Designing a minibinder against ribosomal protein bS6

The target is bS6, a protein of the small ribosomal subunit, from a Dehalococcoidia bacterium. Its site is a face of beta strands and neighboring loops, where hydrophobic side chains lie among charged ones.

The target sequence is: MRDYELVFIVRPDLEDEAVQGLIDRVAGLIREYGGEVKKVEPWGRRKFAYFINRYREGYYVLMQFVLNARRVADLERWLLLNEDVVRHLIVRLDEVALKAKGAPAEPAVASEAPEPEAAEVGAASTTEE

The starting binder has 63 residues and meets the site with two helices: GLKELDEEALGLVTASIDLTNEARRLGLPEEDRRDAVSLYSSFRRIFLEVFKARKEAEAAANQ

Predicted complex (target, then binder):
Amino acid sequence: MRDYELVFIVRPDLEDEAVQGLIDRVAGLIREYGGEVKKVEPWGRRKFAYFINRYREGYYVLMQFVLNARRVADLERWLLLNEDVVRHLIVRLDEVALKAKGAPAEPAVASEAPEPEAAEVGAASTTEE
Amino acid sequence: GLKELDEEALGLVTASIDLTNEARRLGLPEEDRRDAVSLYSSFRRIFLEVFKARKEAEAAANQ
Repeated sequence: MRDYELVFIVRPDLEDEAVQGLIDRVAGLIREYGGEVKKVEPWGRRKFAYFINRYREGYYVLMQFVLNARRVADLERWLLLNEDVVRHLIVRLDEVALKAKGAPAEPAVASEAPEPEAAEVGAASTTEE
Repeated sequence: GLKELDEEALGLVTASIDLTNEARRLGLPEEDRRDAVSLYSSFRRIFLEVFKARKEAEAAANQ
């Protein structure tokens, strides 16, 4: 089991409901393959700086998930066969975020479970300086 | 402003997606493929910071 990130771009002519259905289907596939979806973050409809497959815009979605590396190829194949997906990319988070300069410390997921002590970090002194 | 920076950062993310896919398709050496993934990761992180800052600035400006 490894941590992965998927970004995919959806055709601009799909309605929002169809886009959500596609998102739900991809998340469902990951679960069917025995994985776990950690994050789904749509970035919205965006204009491209250049044409991609004759489109000037698309809908971007970020997903982060855990999946067996053996099953990632099945997910990629599904995405390749889906004509509503203009582009996709799957990367391994552990290899990219690995100890780039010894920084294991962005427990990005944690966003720090609310530290109950409201330490001095909450003090306004940081903002006023 | 931030709106233009958001769009430029996402353009870099998009270009790095294409670069990474192309490097994989062409079977470039593993070092080059990893470099492409690293660029994607860096641009994506920058984009997310800009996106977040833009949302915060919008909230503050609308008061």

None of these binders has been made or tested, so all structures and binding effects are predictions. Each candidate is built on the running best and compared with it.

The first candidate combines T20W and R44Y. Binder Thr20, in helix 1, rests on target Leu89, while Arg44, in helix 2, lies against target Trp43 and forms a salt bridge with Glu5. Predicted affinity falls sharply. No reliable binding arrangement emerges. Losing the charge pair is a plausible cause, but the two substitutions cannot be judged separately.

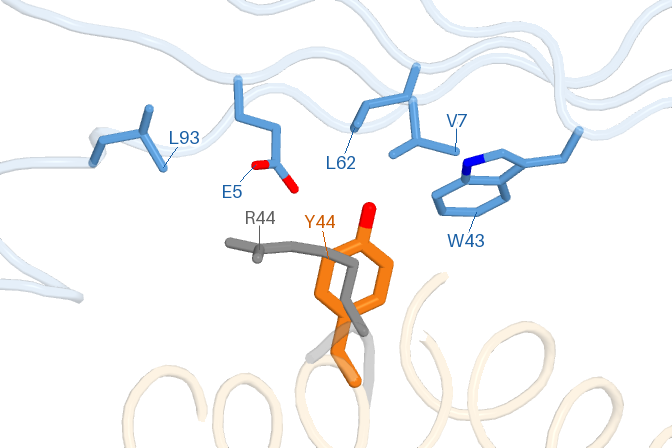
R44Y is overlaid on the earlier pose near target Glu5 and Trp43, with the old side chain gray, the new one orange and target residues blue. In every panel, a dashed line is a polar contact in that particular model; only those that persist from model to model count as bonds in the text.

Next, V13K alters a helix 1 valine that only grazes target Trp43. With this substitution, the complex is expected to form far less readily. The binder finds no convincing position, perhaps because lysine brings a charge into largely nonpolar surroundings.

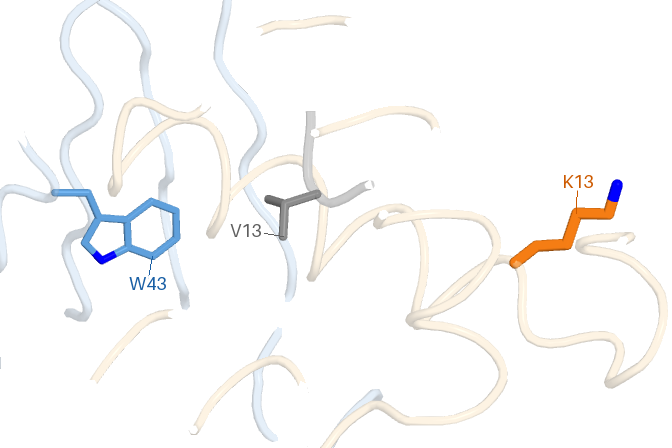
V13K is overlaid on the earlier pose beside target Trp43.

R44A trims the binder arginine that touches target Glu5 and Trp43 to a methyl group. This form is predicted to perform far worse than the running best. Its placement becomes uncertain, which suggests that the salt bridge and the long side chain's packing help anchor helix 2.

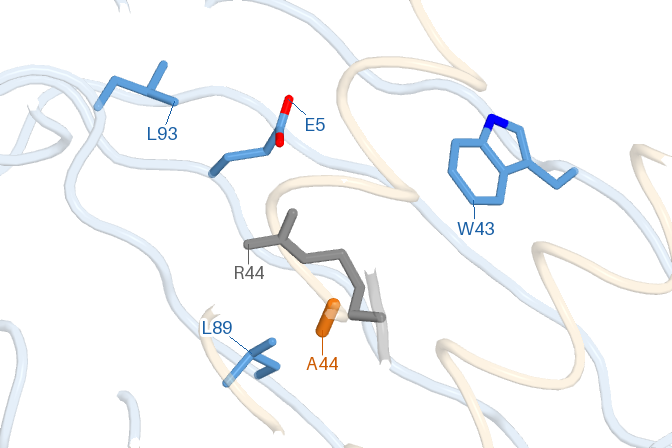
R44A is shown with target Glu5, Trp43, Leu89 and Leu93.

D6Y and L48F come together. Binder Asp6, in helix 1, forms a salt bridge with target Arg46, and Leu48, in helix 2, leans on target Trp43. Computed affinity goes down. The binder shifts, with Tyr6 against target Arg46 and Phe48 just reaching target Glu41. Binder Arg44 gains contact with target Leu62, and binder Arg54 leaves the like charge of Arg46, but these changes apparently cannot repay the lost salt bridge or tryptophan contact.

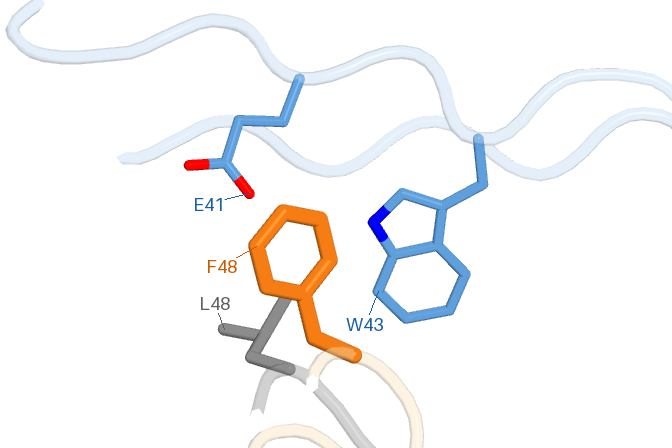
L48F is shown with target Glu41 and Trp43.

R24M replaces a helix 1 arginine that hydrogen-bonds to the backbone of target Ile90. The complex is predicted to form about as readily, and the starting design remains the running best. The binder moves, and Met24 merely brushes target Leu89, so the hydrogen bond seems to contribute little overall.

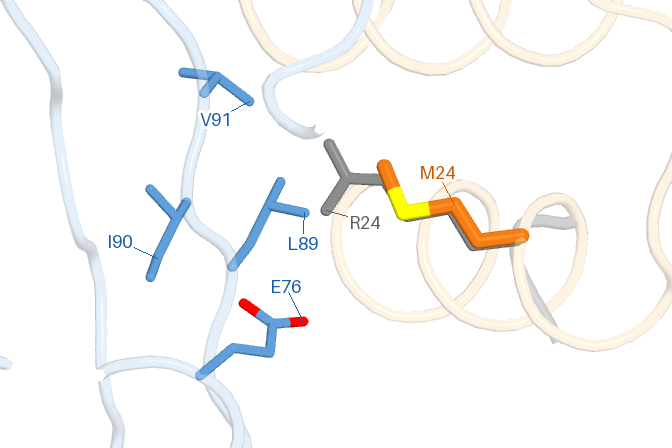
R24M is shown with target Leu89, Ile90 and Val91.

L10I is paired with S41L. Binder Leu10, in helix 1, sits among target Trp43, Arg46 and Tyr60, and Ser41, in helix 2, touches target Val96. This form is modelled to bind better than the running best, and both substitutions are carried forward. In a shifted pose, Ile10 keeps the same partners, while Leu41 lightly touches target Glu5, Val91, Leu93 and Val96. A better hydrophobic fit may be responsible, though neither substitution can take the credit alone.

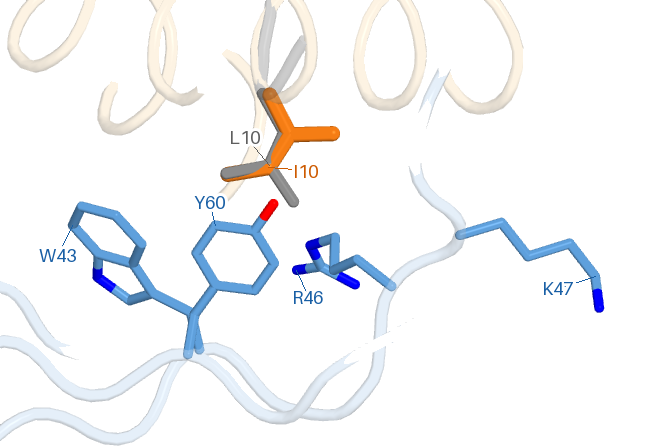
L10I is shown with target Trp43, Arg46 and Tyr60, the old binder overlaid on the new pose.

R44M puts a long, neutral side chain where the binder's arginine meets target Glu5 and Trp43. Predicted affinity drops steeply. The binder shifts, and Met44 keeps Trp43 but loses Glu5, implying that packing alone cannot replace the charge pair.

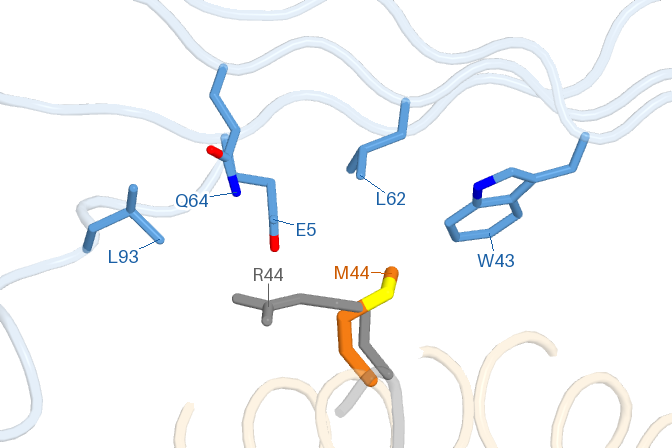
R44M is shown with target Glu5, Trp43 and Leu62.

G11H adds a side chain at a helix 1 glycine that has no consistent target contact. The complex is expected to form more readily, and His11 joins the running best. It hydrogen-bonds to the backbone of target Lys47 and lies against the loop residues Phe48 and Ala49. A compact ring with polar nitrogens can do both jobs, which probably explains the gain.

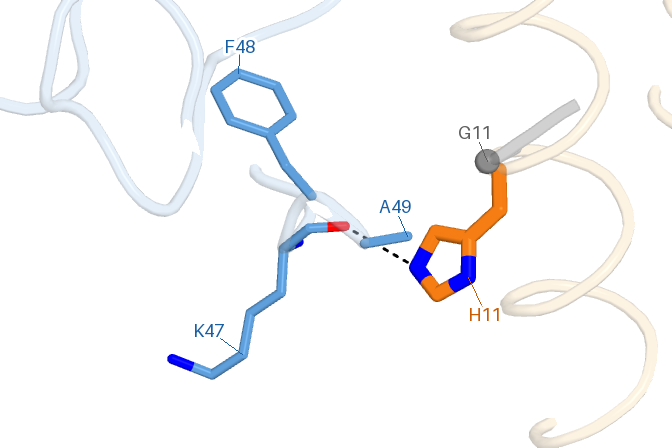
G11H is shown with target Lys47, Phe48 and Ala49.

H11Y exchanges that histidine, with its contacts to target Lys47, Phe48 and Ala49, for a larger aromatic residue. This form is predicted to perform worse than the running best. Tyr11 retains only Ala49, so histidine's size and hydrogen-bonding geometry appear to matter more than simply having a ring.

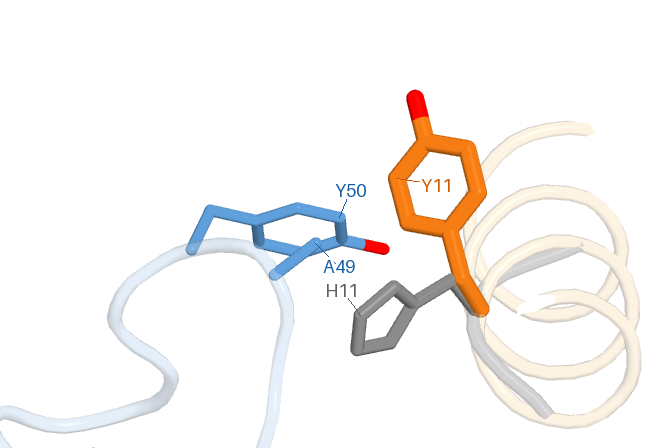
H11Y is shown with target Ala49 and Tyr50, the old binder overlaid on the new pose.

I10M and L41Y revisit binder Ile10, nestled among target Trp43, Arg46 and Tyr60, and Leu41, which skims target Val91, Leu93 and Val96. Computed affinity is far lower. Met10 keeps the same neighbors, and Tyr41 presses more closely on its own while hydrogen-bonding to the backbone of target Arg92. Elsewhere, binder Phe51 loses contact with target Glu41. These contacts do not explain so large a drop.

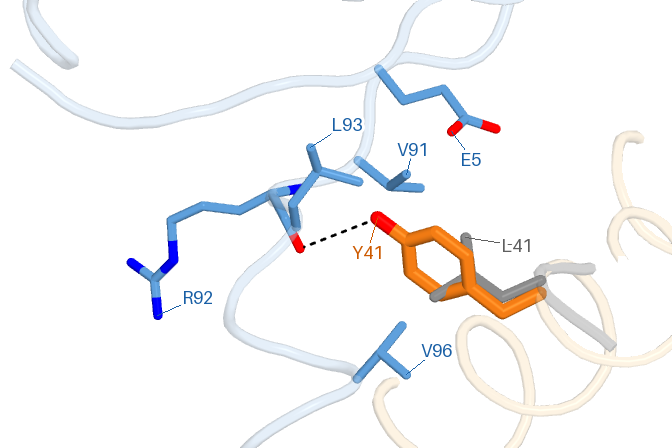
L41Y is shown with target Val91, Arg92, Leu93 and Val96.

E31L and Y40L both lie in helix 2. Binder Glu31 hardly reaches target Lys99, whereas Tyr40 hydrogen-bonds to target Glu5 and covers Val7, Leu89 and Val91. With both substitutions, the complex is predicted to form much less readily. No dependable pose appears. The likelier cause is Y40L, since leucine has neither the broad ring nor the hydroxyl, but the pair does not isolate it.

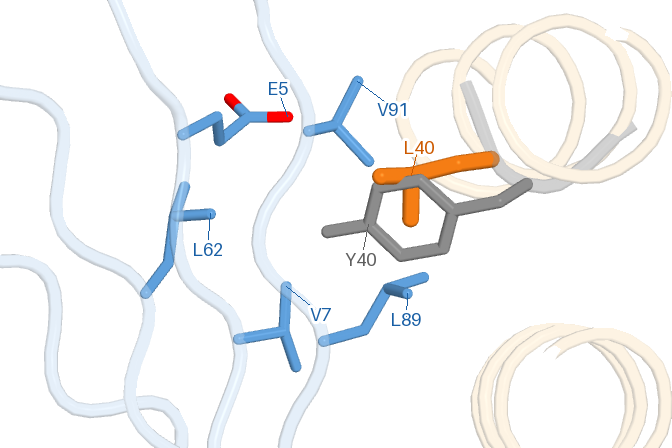
Y40L is shown with target Glu5, Val7, Leu89 and Val91.

Y40V and F51I replace that same tyrosine and binder Phe51, which rests on target Glu41 and Trp43 farther along helix 2. This form is modelled to bind far worse than the running best. It too cannot be placed reliably. Shrinking two aromatic residues probably removes too much packing surface, although their shares are unknown.

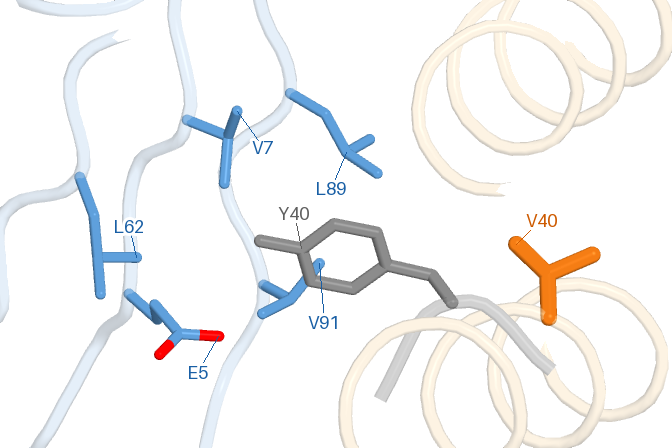
Y40V is shown with target Glu5, Val7, Leu89 and Val91.

R44H sets a polar ring in place of the arginine touching target Glu5 and Trp43. Predicted affinity falls a long way. His44 hydrogen-bonds to Glu5 and contacts target Trp43 and Leu62, but the salt bridge is gone, and binder Leu48 and Phe51 lose their packing against the target. Taken together, the variants at 44 suggest a need for arginine's charge and reach.

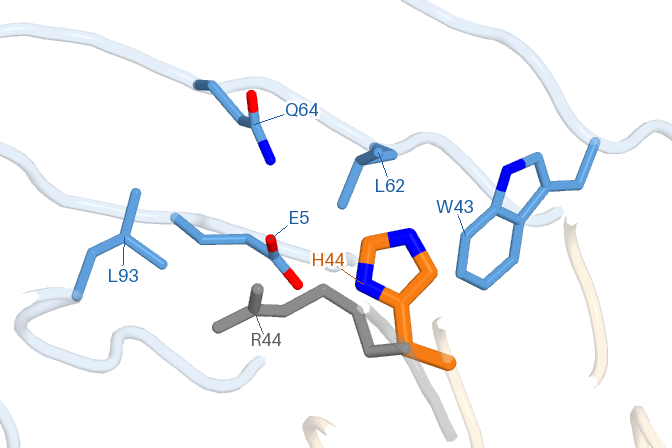
R44H is shown with target Glu5, Trp43 and Leu62.

S38M lengthens a helix 2 residue that makes glancing contact with target Val96. The complex is expected to form about as readily, and the substitution is not kept. Met38 settles on Val96 while binder Phe51 loses target Glu41, so gain and loss may cancel.

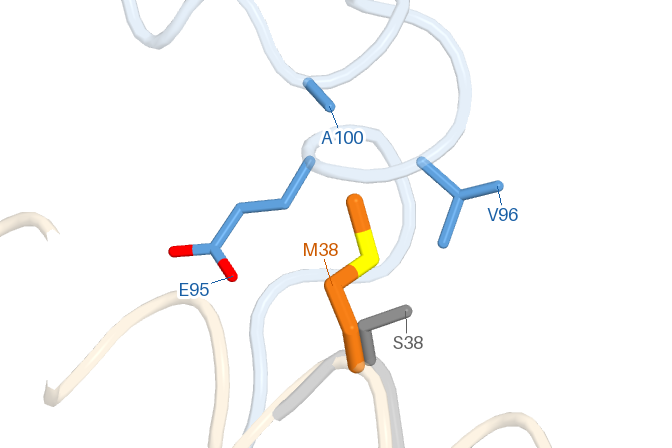
S38M is shown with target Glu95, Val96 and Ala100.

I17K changes a helix 1 isoleucine seated on target Val7 and Leu89. This form is predicted to perform far worse than the running best. No trustworthy arrangement is found, probably because burying a charge on this nonpolar patch is costly.

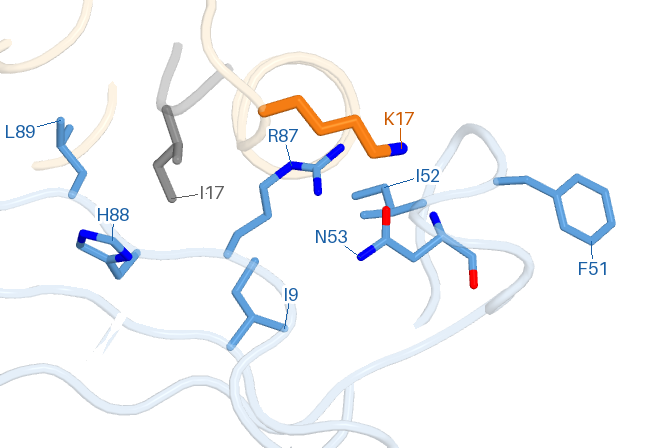
I17K is overlaid on the earlier pose near target Ile9, Arg87 and Leu89.

E31H replaces the binder glutamate that faintly touches target Lys99. Computed affinity is essentially flat, and Glu31 stays. His31 makes no lasting target contact, suggesting a peripheral position and supporting the suspicion that Y40L drove the earlier paired loss.

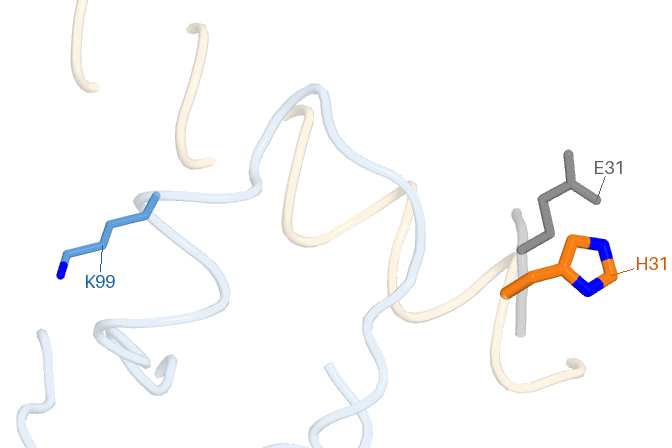
E31H is shown with target Lys99.

L48T puts a smaller, more polar residue where the binder's leucine leans on target Trp43. The complex is predicted to form more readily, and the substitution is kept. Thr48 still lies against Trp43, so the contacts offer no clear reason for the gain.

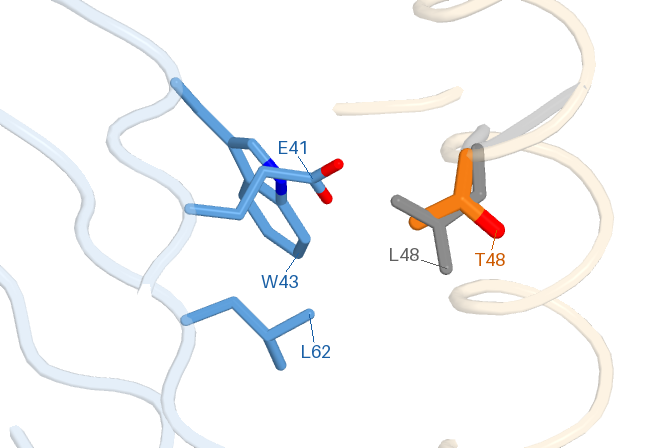
L48T is shown with target Glu41, Trp43 and Leu62.

The best design overall carries L10I, G11H, S41L and L48T. It has a confidently modelled interface and is predicted to bind far better than the starting design.

Its sequence is: GLKELDEEAIHLVTASIDLTNEARRLGLPEEDRRDAVSLYLSFRRIFTEVFKARKEAEAAANQ

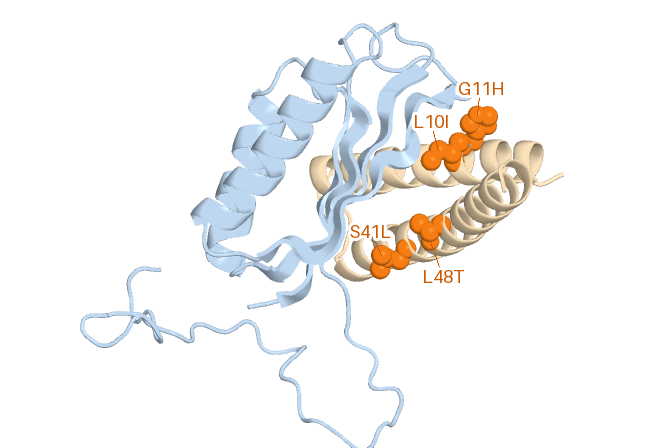
The final complex shows the target in pale blue and the binder in pale orange, with side chains that differ from the start as orange spheres.

The predictions favor a binder that covers the hydrophobic strands and satisfies the polar groups beside them. On helix 2, that means arginine at 44, pairing with target Glu5 alongside Trp43, and probably tyrosine at 40, spanning target Val7, Leu89 and Val91. Threonine is preferred to leucine at 48, with binder Phe51 also covering target Trp43.

On helix 1, they favor a hydrophobic residue at 17 and histidine at 11, reaching the target's Lys47 backbone and adjoining loop. Isoleucine at 10 is supported only together with leucine at 41. The binder also keeps polar links from Asp6 to target Arg46, Thr14 to target Tyr60, Asp18 to target Tyr50 and Arg87, and Asn21 to the target's His88 backbone, though none is varied alone.

Binder positions 24, 31 and 38 tolerate the single substitutions tried. The predictions disfavor lysine at 13 or 17, tyrosine in place of His11, loss of the arginine at 44, and the paired changes that shrink Tyr40 or put methionine at 10 with tyrosine at 41.